# Mutating a nanobody against a calponin-homology domain protein

The target was a calponin-homology (CH) domain-containing protein from Rhabditida, possibly just one domain of it: MAARTNMFKQMDRVNSSTSPRLMNPNSIKDALLRWVQSRIQGYPNVNVTNFSSSWADGMAFCALIHRFAPDAFDFNKLDAKNRRQNFELAFRVAEEHGICPLLEVDDMILMGDRPDWKCVFTYVQCFYKQFRDHP

The starting binder was a 118-residue nanobody: QVQLVEYGGGSVQAGGYLRLSCVASGSIPSIFRMGWYRQAPGKERELVASIYRVGFTIYADSVKGRFTISRDNAKNTVYLQMNSLKPEDTAVYYCAARPPGGRSSKYWGQGTQVTVSS

Predicted structure:
Amino acid sequence: MAARTNMFKQMDRVNSSTSPRLMNPNSIKDALLRWVQSRIQGYPNVNVTNFSSSWADGMAFCALIHRFAPDAFDFNKLDAKNRRQNFELAFRVAEEHGICPLLEVDDMILMGDRPDWKCVFTYVQCFYKQFRDHP
Amino acid sequence: QVQLVEYGGGSVQAGGYLRLSCVASGSIPSIFRMGWYRQAPGKERELVASIYRVGFTIYADSVKGRFTISRDNAKNTVYLQMNSLKPEDTAVYYCAARPPGGRSSKYWGQGTQVTVSS
């Protein structure tokens, strides 16, 4: 049987049914969230539970890119209070590793403690696309 | 090479309105996001509003409900409609964009003065 080339389109088709299946839009969000959680397991003081407040101090972005580029910087020297510096570091390193710069540091700072979840989700999907085959 | 030019500044009475535009020209292959910033005398430049190519908009709390950012992709133009203006909105307004590629700083326009008198 040929491998399916677009699992997300299949998830959308299943979601249009009356049946509570894993393929609904919330399942896509939950799947990406679990992927992130799995990849950053072991990073201290980083607890990702959503695509909004969990990303507000930039530490989650730093953990995620550091997981795939561990020699790019020393994660243990970071401080959650230095939000702008954290975003600048993570977004720069991510772009150097092929992730399209869809999100601006100034916007994250402006949105404060509850950034728009759709902005964050869309950007994190780019990490998944880039690193889905990485051990 | 990217050039940004702001238009539409001026003087108005409190409660009035202005519409700013920012026209982008030059070698701009794709702009994911454009932002309006302002700088009052003696203060740091601050972000006022952003618009993403996919339609997301973001506003500073101080302007929510009064300002609306929009874009016209055919004209490479971003607008800031400013309603219910207050003297505290007095500033030089700048637009900015970051080209793709990540190595460049944001490109800035020259700024346009907005003055709101009481």
């Amino acid at each position: 049987m040929a491998a399916r080339t677009n699992m997300f389109k299949q998830m959308d088709r299943v979601n249009s049914s009356t049946s509570p299946r894993l393929m609904n839009p919330n399942s896509i969000k939950d799947a990406l969230l679990r992927w992130v959680q799995s990849r950053i397991q072991g990073y201290p003081n980083v607890n990702v539970t959503n695509f909004s407040s969990s990303w507000a101090d930039g530490m989650a972005f730093c953990a995620l890119i550091h997981r795939f580029a561990p020699d790019a910087f020393d994660f243990n020297k970071l401080d959650a209070k230095n939000r702008r510096q954290n975003f600048e570091l993570a977004f720069r390193v991510a772009e150097e590793h092929g992730i399209c710069p869809l999100l601006e540091v100034d916007d994250m700072i402006l949105m404060g403690d509850r950034p728009d979840w759709k902005c964050v989700f869309t950007y994190v999907q780019c990490f998944y696309k880039q690193f889905r085959d990485h051990p | 090479q990217v050039q940004l030019v702001e238009y539409g500044g001026g003087s108005v009475q409190a409660g009035g309105y202005l519409r700013l535009s920012c026209v982008a020209s030059g070698s701009i292959p794709s702009i994911f996001r454009m932002g309006w910033y302002r700088q009052a005398p003696g203060k740091e430049r601050e972000l006022v509003a952003s618009i993403y190519r996919v339609g997301f908009t973001i506003y500073a709390d101080s302007v929510k409900g009064r300002f609306t950012i929009s874009r016209d992709n055919a004209k490479n133009t971003v607008y800031l409609q400013m309603n219910s203006l207050k003297p505290e909105d007095t500033a030089v307004y700048y637009c900015a964009a970051r080209p793709p590629g990540g190595r460049s700083s944001k490109y800035w326009g020259q700024g346009t003065q907005v003055t709101v008198s009481s």

The site centered on three acidic target residues, E104, D106 and D107, flanked by the hydrophobic L102, L103, L110 and M111. The nanobody met the acids with R33, R98 and K106, and the nonpolar surface with residues including F32, Y52 and I58. Numbering is sequential along each chain, not by an antibody scheme.

All structures and binding outcomes here are computational predictions, and none came from an assay. Each design was made from and compared with the best so far, called the reference.

## Design 1: I58N and P100H

Binder I58, in CDR2, lay against target D107, L110 and M111, while P100 in CDR3 grazed target E95. With I58N and P100H, much predicted affinity was lost. No reliable pose emerged. A polar amide probably suited the leucine and methionine patch poorly, though neither mutation was tested alone.

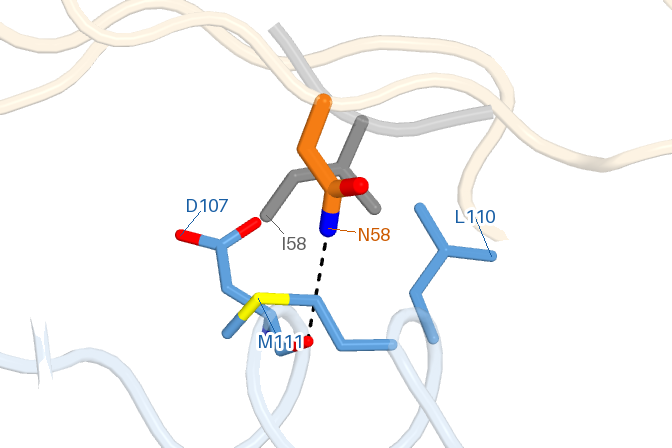
I58N beside target D107, L110 and M111, with the old side chain gray, the new one orange and target residues blue. These views use one predicted model apiece and draw its polar contacts as dashes; only those that persist from model to model count as bonds in the text.

## Design 2: Y52P and G101V

In CDR2, Y52 touched target L102 and L103 and hydrogen-bonded to D107 and the E104 backbone. The backbone of binder G101 bonded to target E95. The pair was classed as strongly affinity-reducing in the prediction, and the complex could not be placed confidently. Proline removed both ring and hydroxyl, and may have distorted CDR2.

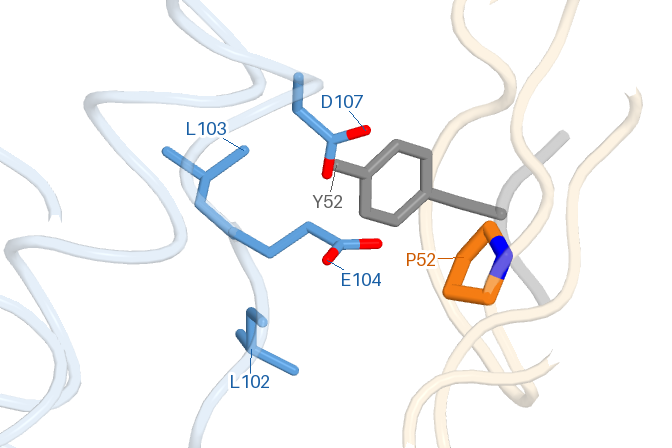
Y52P with target L102, L103, E104 and D107.

## Design 3: Y59F, R98F and G102H

Binder Y59 brushed target L110, binder R98 formed a salt bridge with target E104, and the binder's G102 backbone bonded to target E95. The computed verdict was severely detrimental. No dependable pose was available to inspect, but losing the charge opposite E104 was one plausible cause.

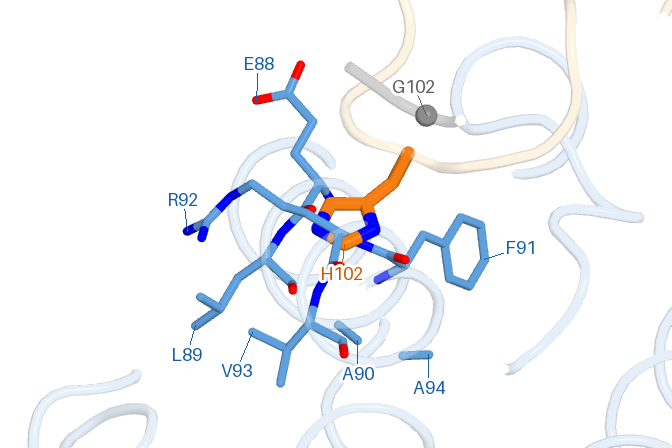
G102H laid onto the reference pose, with target residues E88 through A94.

## Design 4: S50H and K106M

Binder S50 hydrogen-bonded to target D107, and binder K106 paired with target E104 and D106. These mutations cost a great deal of predicted affinity and left the binding mode unresolved. Histidine may have crowded the serine's space, while methionine could not pair with either acid.

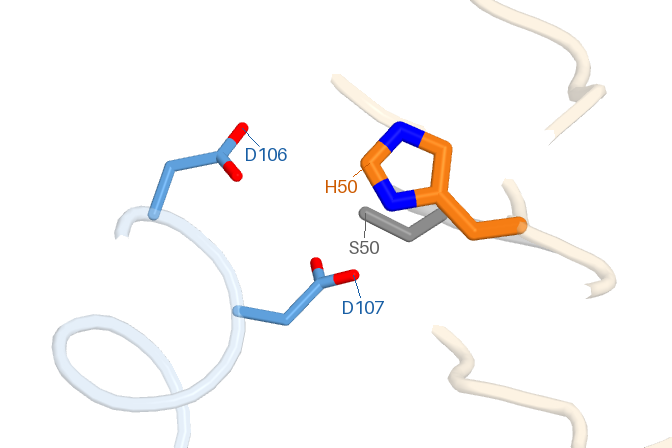
S50H near target D106 and D107.

## Design 5: R33V, G101M and K106Y

R33, in CDR1, formed a salt bridge with target D107 and leaned on E104. Binder G101 bonded to target E95, and binder K106 to target E104 and D106. The combination was predicted to reduce affinity.

The new valine hardly reached the target, although the methionine touched E95, the tyrosine hydrogen-bonded to E104 and D106, and binder R98 picked up D107. These contacts apparently could not replace two positive charges facing an acidic surface.

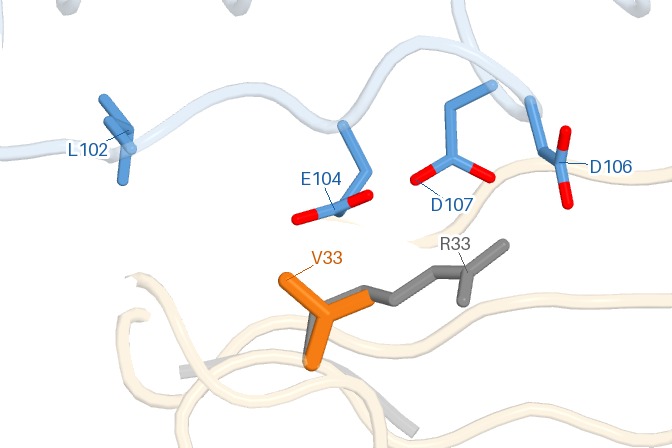
R33V with target L102, E104, D106 and D107.

## Design 6: S50N, Y52R and G102S

Binder S50 and Y52 both hydrogen-bonded to target D107, and binder G102 to target E95. The modelled effect was highly detrimental, with no trustworthy pose. Arginine might seem a natural partner for aspartate, but I suspect D107 was better served by the two hydroxyls.

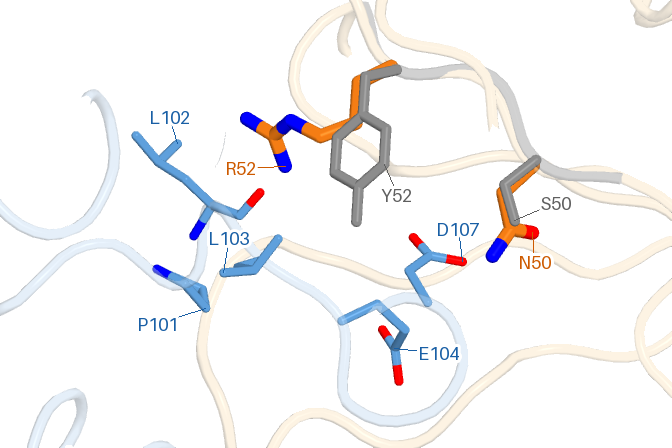
Y52R and S50N laid onto the reference pose, with target P101 through E104 and D107.

## Design 7: V54H, P100L and R103F

Neither V54 in CDR2 nor R103 in CDR3 had a steady partner, and binder P100 only skimmed target E95. The three mutations brought a large gain in predicted affinity. This design became the reference, and all three were carried forward.

Binder H54 hydrogen-bonded to target D116 and rested against D116, K118 and C119. In CDR3, L100 met target L102, and F103 met target E95 and G98. The pose shifted, bringing binder F32, Y52 and F56 onto target T122, C119 and M111, respectively. Binder Y37 let go of target D106, and Y52 lost its backbone bond to target E104. Recruiting nearly idle positions on both flanks likely helped, though no single mutation could be credited.

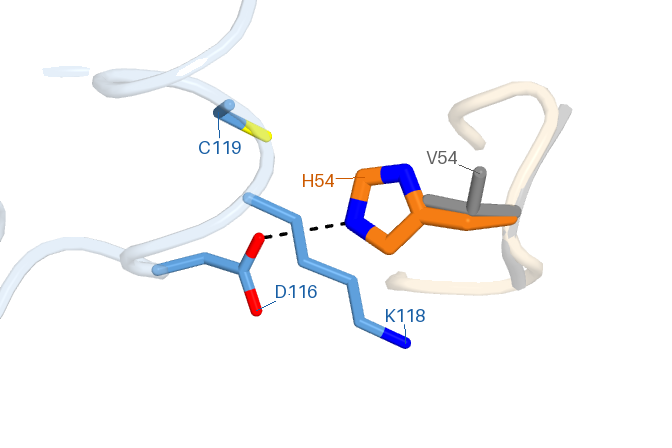
V54H with target D116, K118 and C119, the old binder laid onto the new pose.

## Design 8: F32L, R33K and S50Y

Binder F32 sat against target L102 and T122, while binder R33 and S50 both held target D107. The set came out as sharply affinity-reducing in the calculation, and no convincing complex formed. Lysine kept the charge but not arginine's reach, leucine offered less surface, and tyrosine may have been too large.

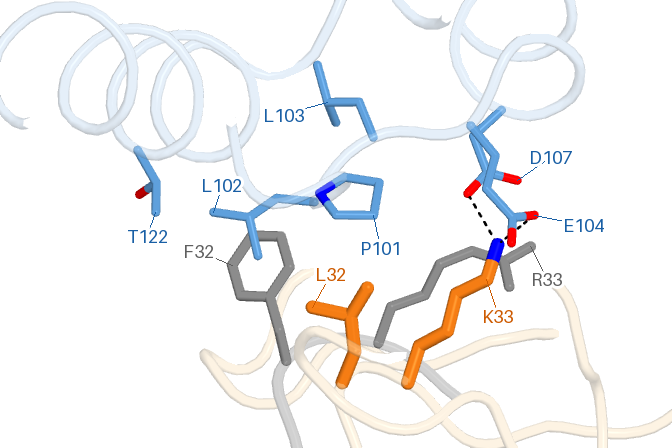
R33K and F32L with target P101 through E104, D107 and T122.

## Design 9: Y52H, I58K and P99L

Binder Y52 now contacted target D107 and C119, and binder I58 still covered target D107, L110 and M111. P99 in CDR3 grazed target C100 and L102. The predicted verdict was heavily detrimental, and the pose was uncertain. Putting a lysine charge against the nonpolar patch was a likely liability.

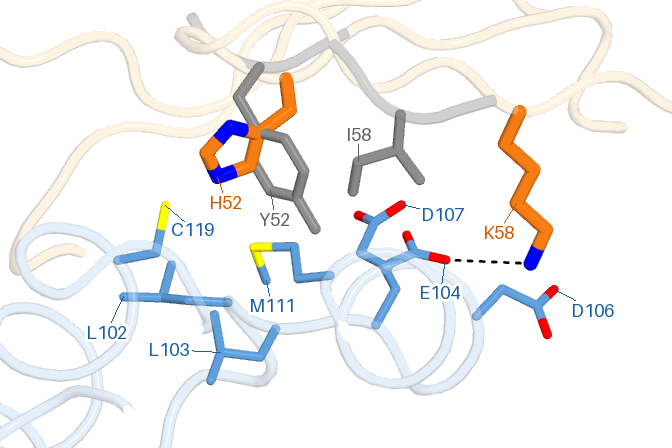
Y52H and I58K with target residues including D107, M111 and C119.

## Design 10: I58A, L100Y and K106N

These replaced binder I58 on the target's L110 and M111 patch, binder L100 on target L102, and binder K106, paired with target E104. As a result, predicted affinity fell steeply.

In a shifted pose, the alanine scarcely reached L110, the tyrosine lay on target C100, and the asparagine had no steady partner. Binder F32 also left target T122. Lost packing and a lost salt bridge probably both contributed.

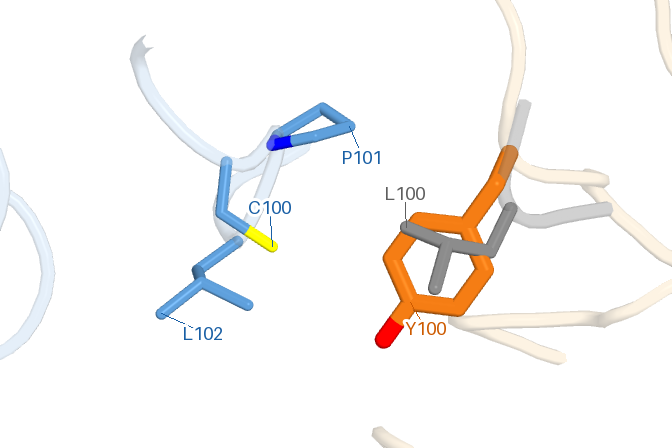
L100Y with target C100, P101 and L102, the old binder laid onto the new pose.

## Design 11: F32L, R33H and R98S

Binder F32 touched target L102 and T122. Binder R33 and R98 formed salt bridges with target D107 and E104, respectively, and R98 also bonded to the target's P101 backbone. The prediction marked the trio as strongly affinity-reducing and gave no firm pose. Removing both arginines plausibly left the acids poorly compensated.

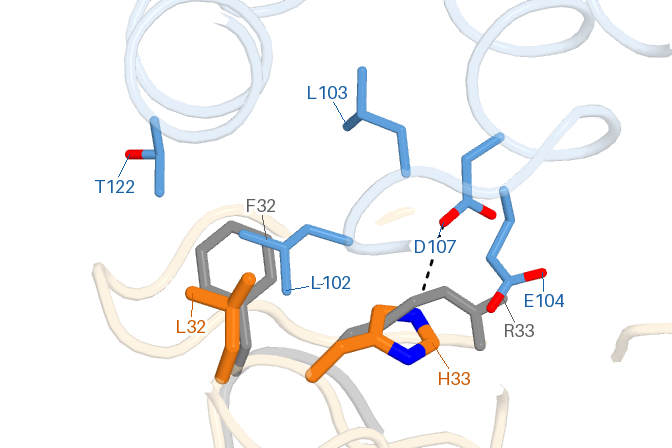
F32L and R33H with target L102, L103, E104, D107 and T122.

## Design 12: I58V and G101F

Binder I58 rested on target D107, L110 and M111, while binder G101 now only brushed target C100 and L102. The computed verdict was beneficial, and both mutations were carried into the new reference.

Valine kept the isoleucine's partners, and the phenylalanine reached target C126. Binder Y52 added target M111, and binder R98 added target L102. My reading is that valine preserved the hydrophobic fit while the ring extended it, but the two were not separated.

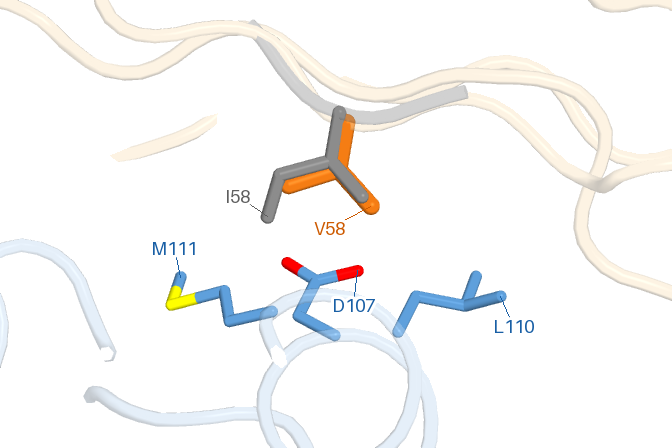
I58V with target D107, L110 and M111.

## Design 13: F56G, F101L and G102S

Binder F56 lay on target M111 and D116, binder F101 lay on target C126, and binder G102 grazed target C100. With these mutations, predicted affinity was lost.

All three replacements made only glancing contacts, and binder Y52 lost target M111. Extra packing by binder F103 on target G98 and I99 apparently did not make up for the two missing rings.

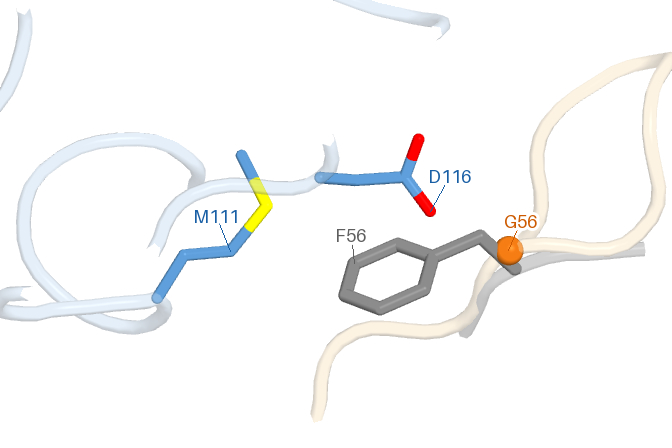
F56G with target M111 and D116.

## Design 14: F32I and Y52W

Binder F32 contacted target L102 and T122, while binder Y52 hydrogen-bonded to target D107 and touched M111 and C119. The pair was modelled as greatly affinity-reducing.

Isoleucine just reached L102. Tryptophan settled on target L102, L103 and C119 without the D107 bond, and binder V58 lost D107 and M111. The larger ring may have disturbed CDR2's fit, despite new bonds from binder R33 and Y37 to target E104.

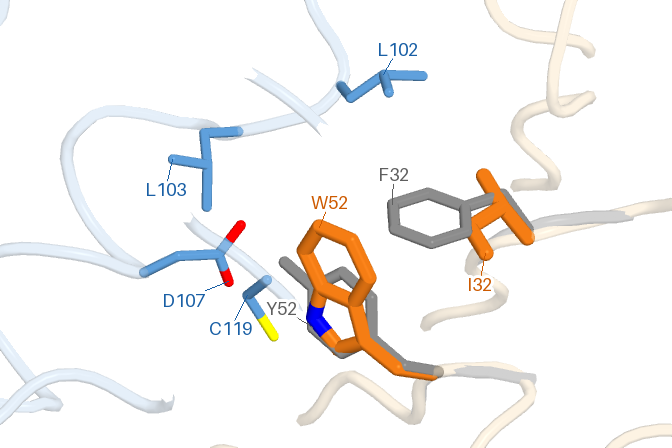
Y52W and F32I with target L102, L103, D107 and C119, the old binder laid onto the new pose.

## Design 15: Y52N, V58K and L100M

Binder Y52 and V58 shared target D107 and M111, whereas binder L100 now only skimmed target C100, L102 and T122. The calculation judged this variant very detrimental to binding and found no credible pose. Asparagine and lysine were probably poor covers for the methionine.

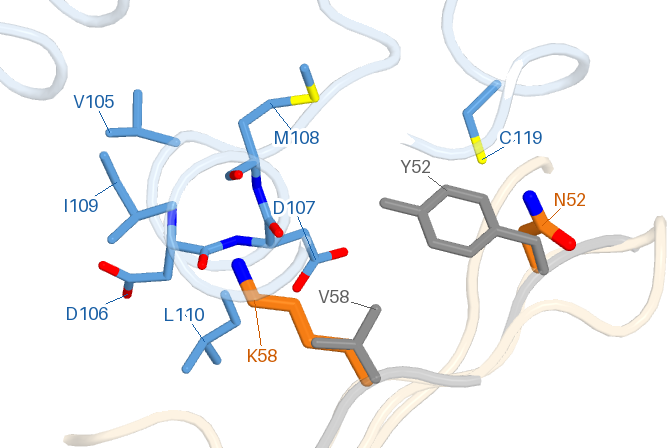
Y52N and V58K laid onto the reference pose, with target V105 through L110 and C119.

## Design 16: Y52W, L100G and K106N

Binder Y52 bonded to target D107, binder L100 made only light contacts, and binder K106 paired with target E104. The mutations led to a loss of predicted affinity.

This time tryptophan kept the packing on target D107, M111 and C119, but again lacked the hydrogen bond. Glycine remained marginal, and asparagine offered E104 a hydrogen bond in place of a salt bridge. Packing alone seemed insufficient beside these acids.

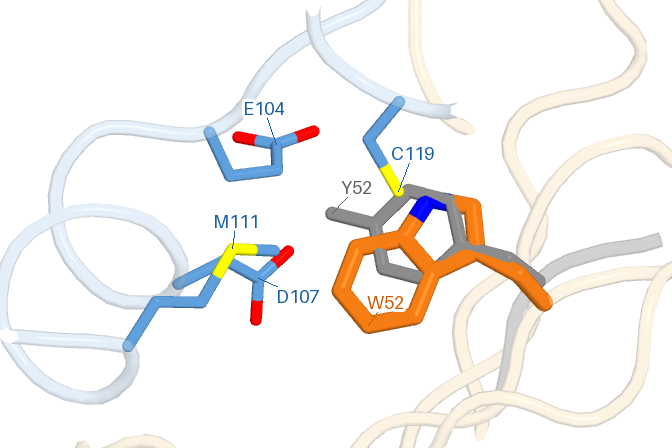
Y52W with target E104, D107, M111 and C119.

## Design 17: F56W, V58N and R98W

Binder F56 touched target M111 and D116, binder V58 covered target D107, L110 and M111, and binder R98 engaged target P101, L102 and E104. The combination was predicted to be severely affinity-reducing, and its placement was unreliable. As in earlier designs, a polar residue at 58 and a missing charge at 98 were the likely suspects.

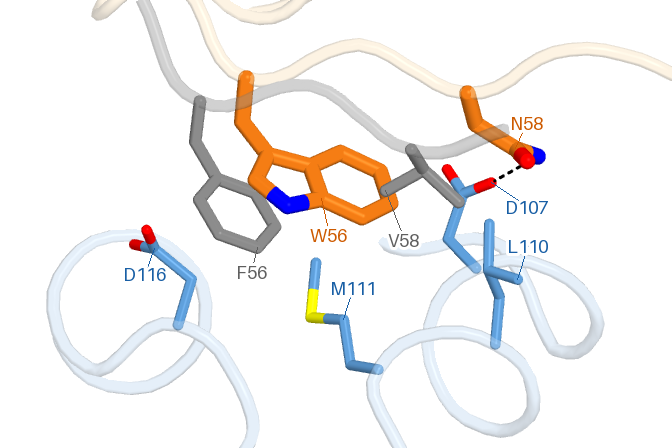
F56W and V58N with target D107, L110, M111 and D116.

## What this target wants from a binder

The best was design 12, which carried V54H, I58V, P100L, G101F and R103F. It had a confidently modelled interface and was predicted to bind far better than the starting nanobody.

Its sequence was: QVQLVEYGGGSVQAGGYLRLSCVASGSIPSIFRMGWYRQAPGKERELVASIYRHGFTVYADSVKGRFTISRDNAKNTVYLQMNSLKPEDTAVYYCAARPLFGFSSKYWGQGTQVTVSS

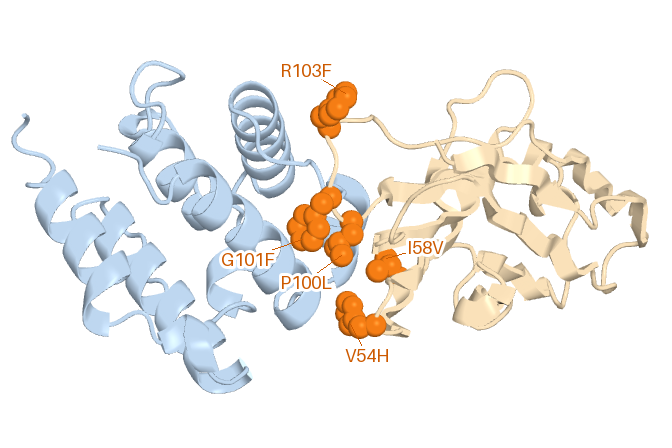
The whole final complex, with the target pale blue, the binder pale orange and side chains that differ from the start as orange spheres.

The predictions favored positive charge against the target's acids, with binder R33 at D107 and binder R98 and K106 at E104. They also favored a small hydroxyl at binder position 50 and a tyrosine at 52, both bonded to target D107.

Around that core they preferred hydrophobic cover: binder F32 on target L102 and T122, binder F56 on target M111, and valine or isoleucine at binder 58 on target L110 and M111. The predicted gains came with larger side chains at underused positions, including binder H54 at target D116 and binder F101 at target C126.

They argued against removing the core charges, replacing binder Y52, enlarging S50, shrinking the contacting phenylalanines, or making position 58 polar or very small. Because every design combined mutations, these preferences remain inferences about the individual positions.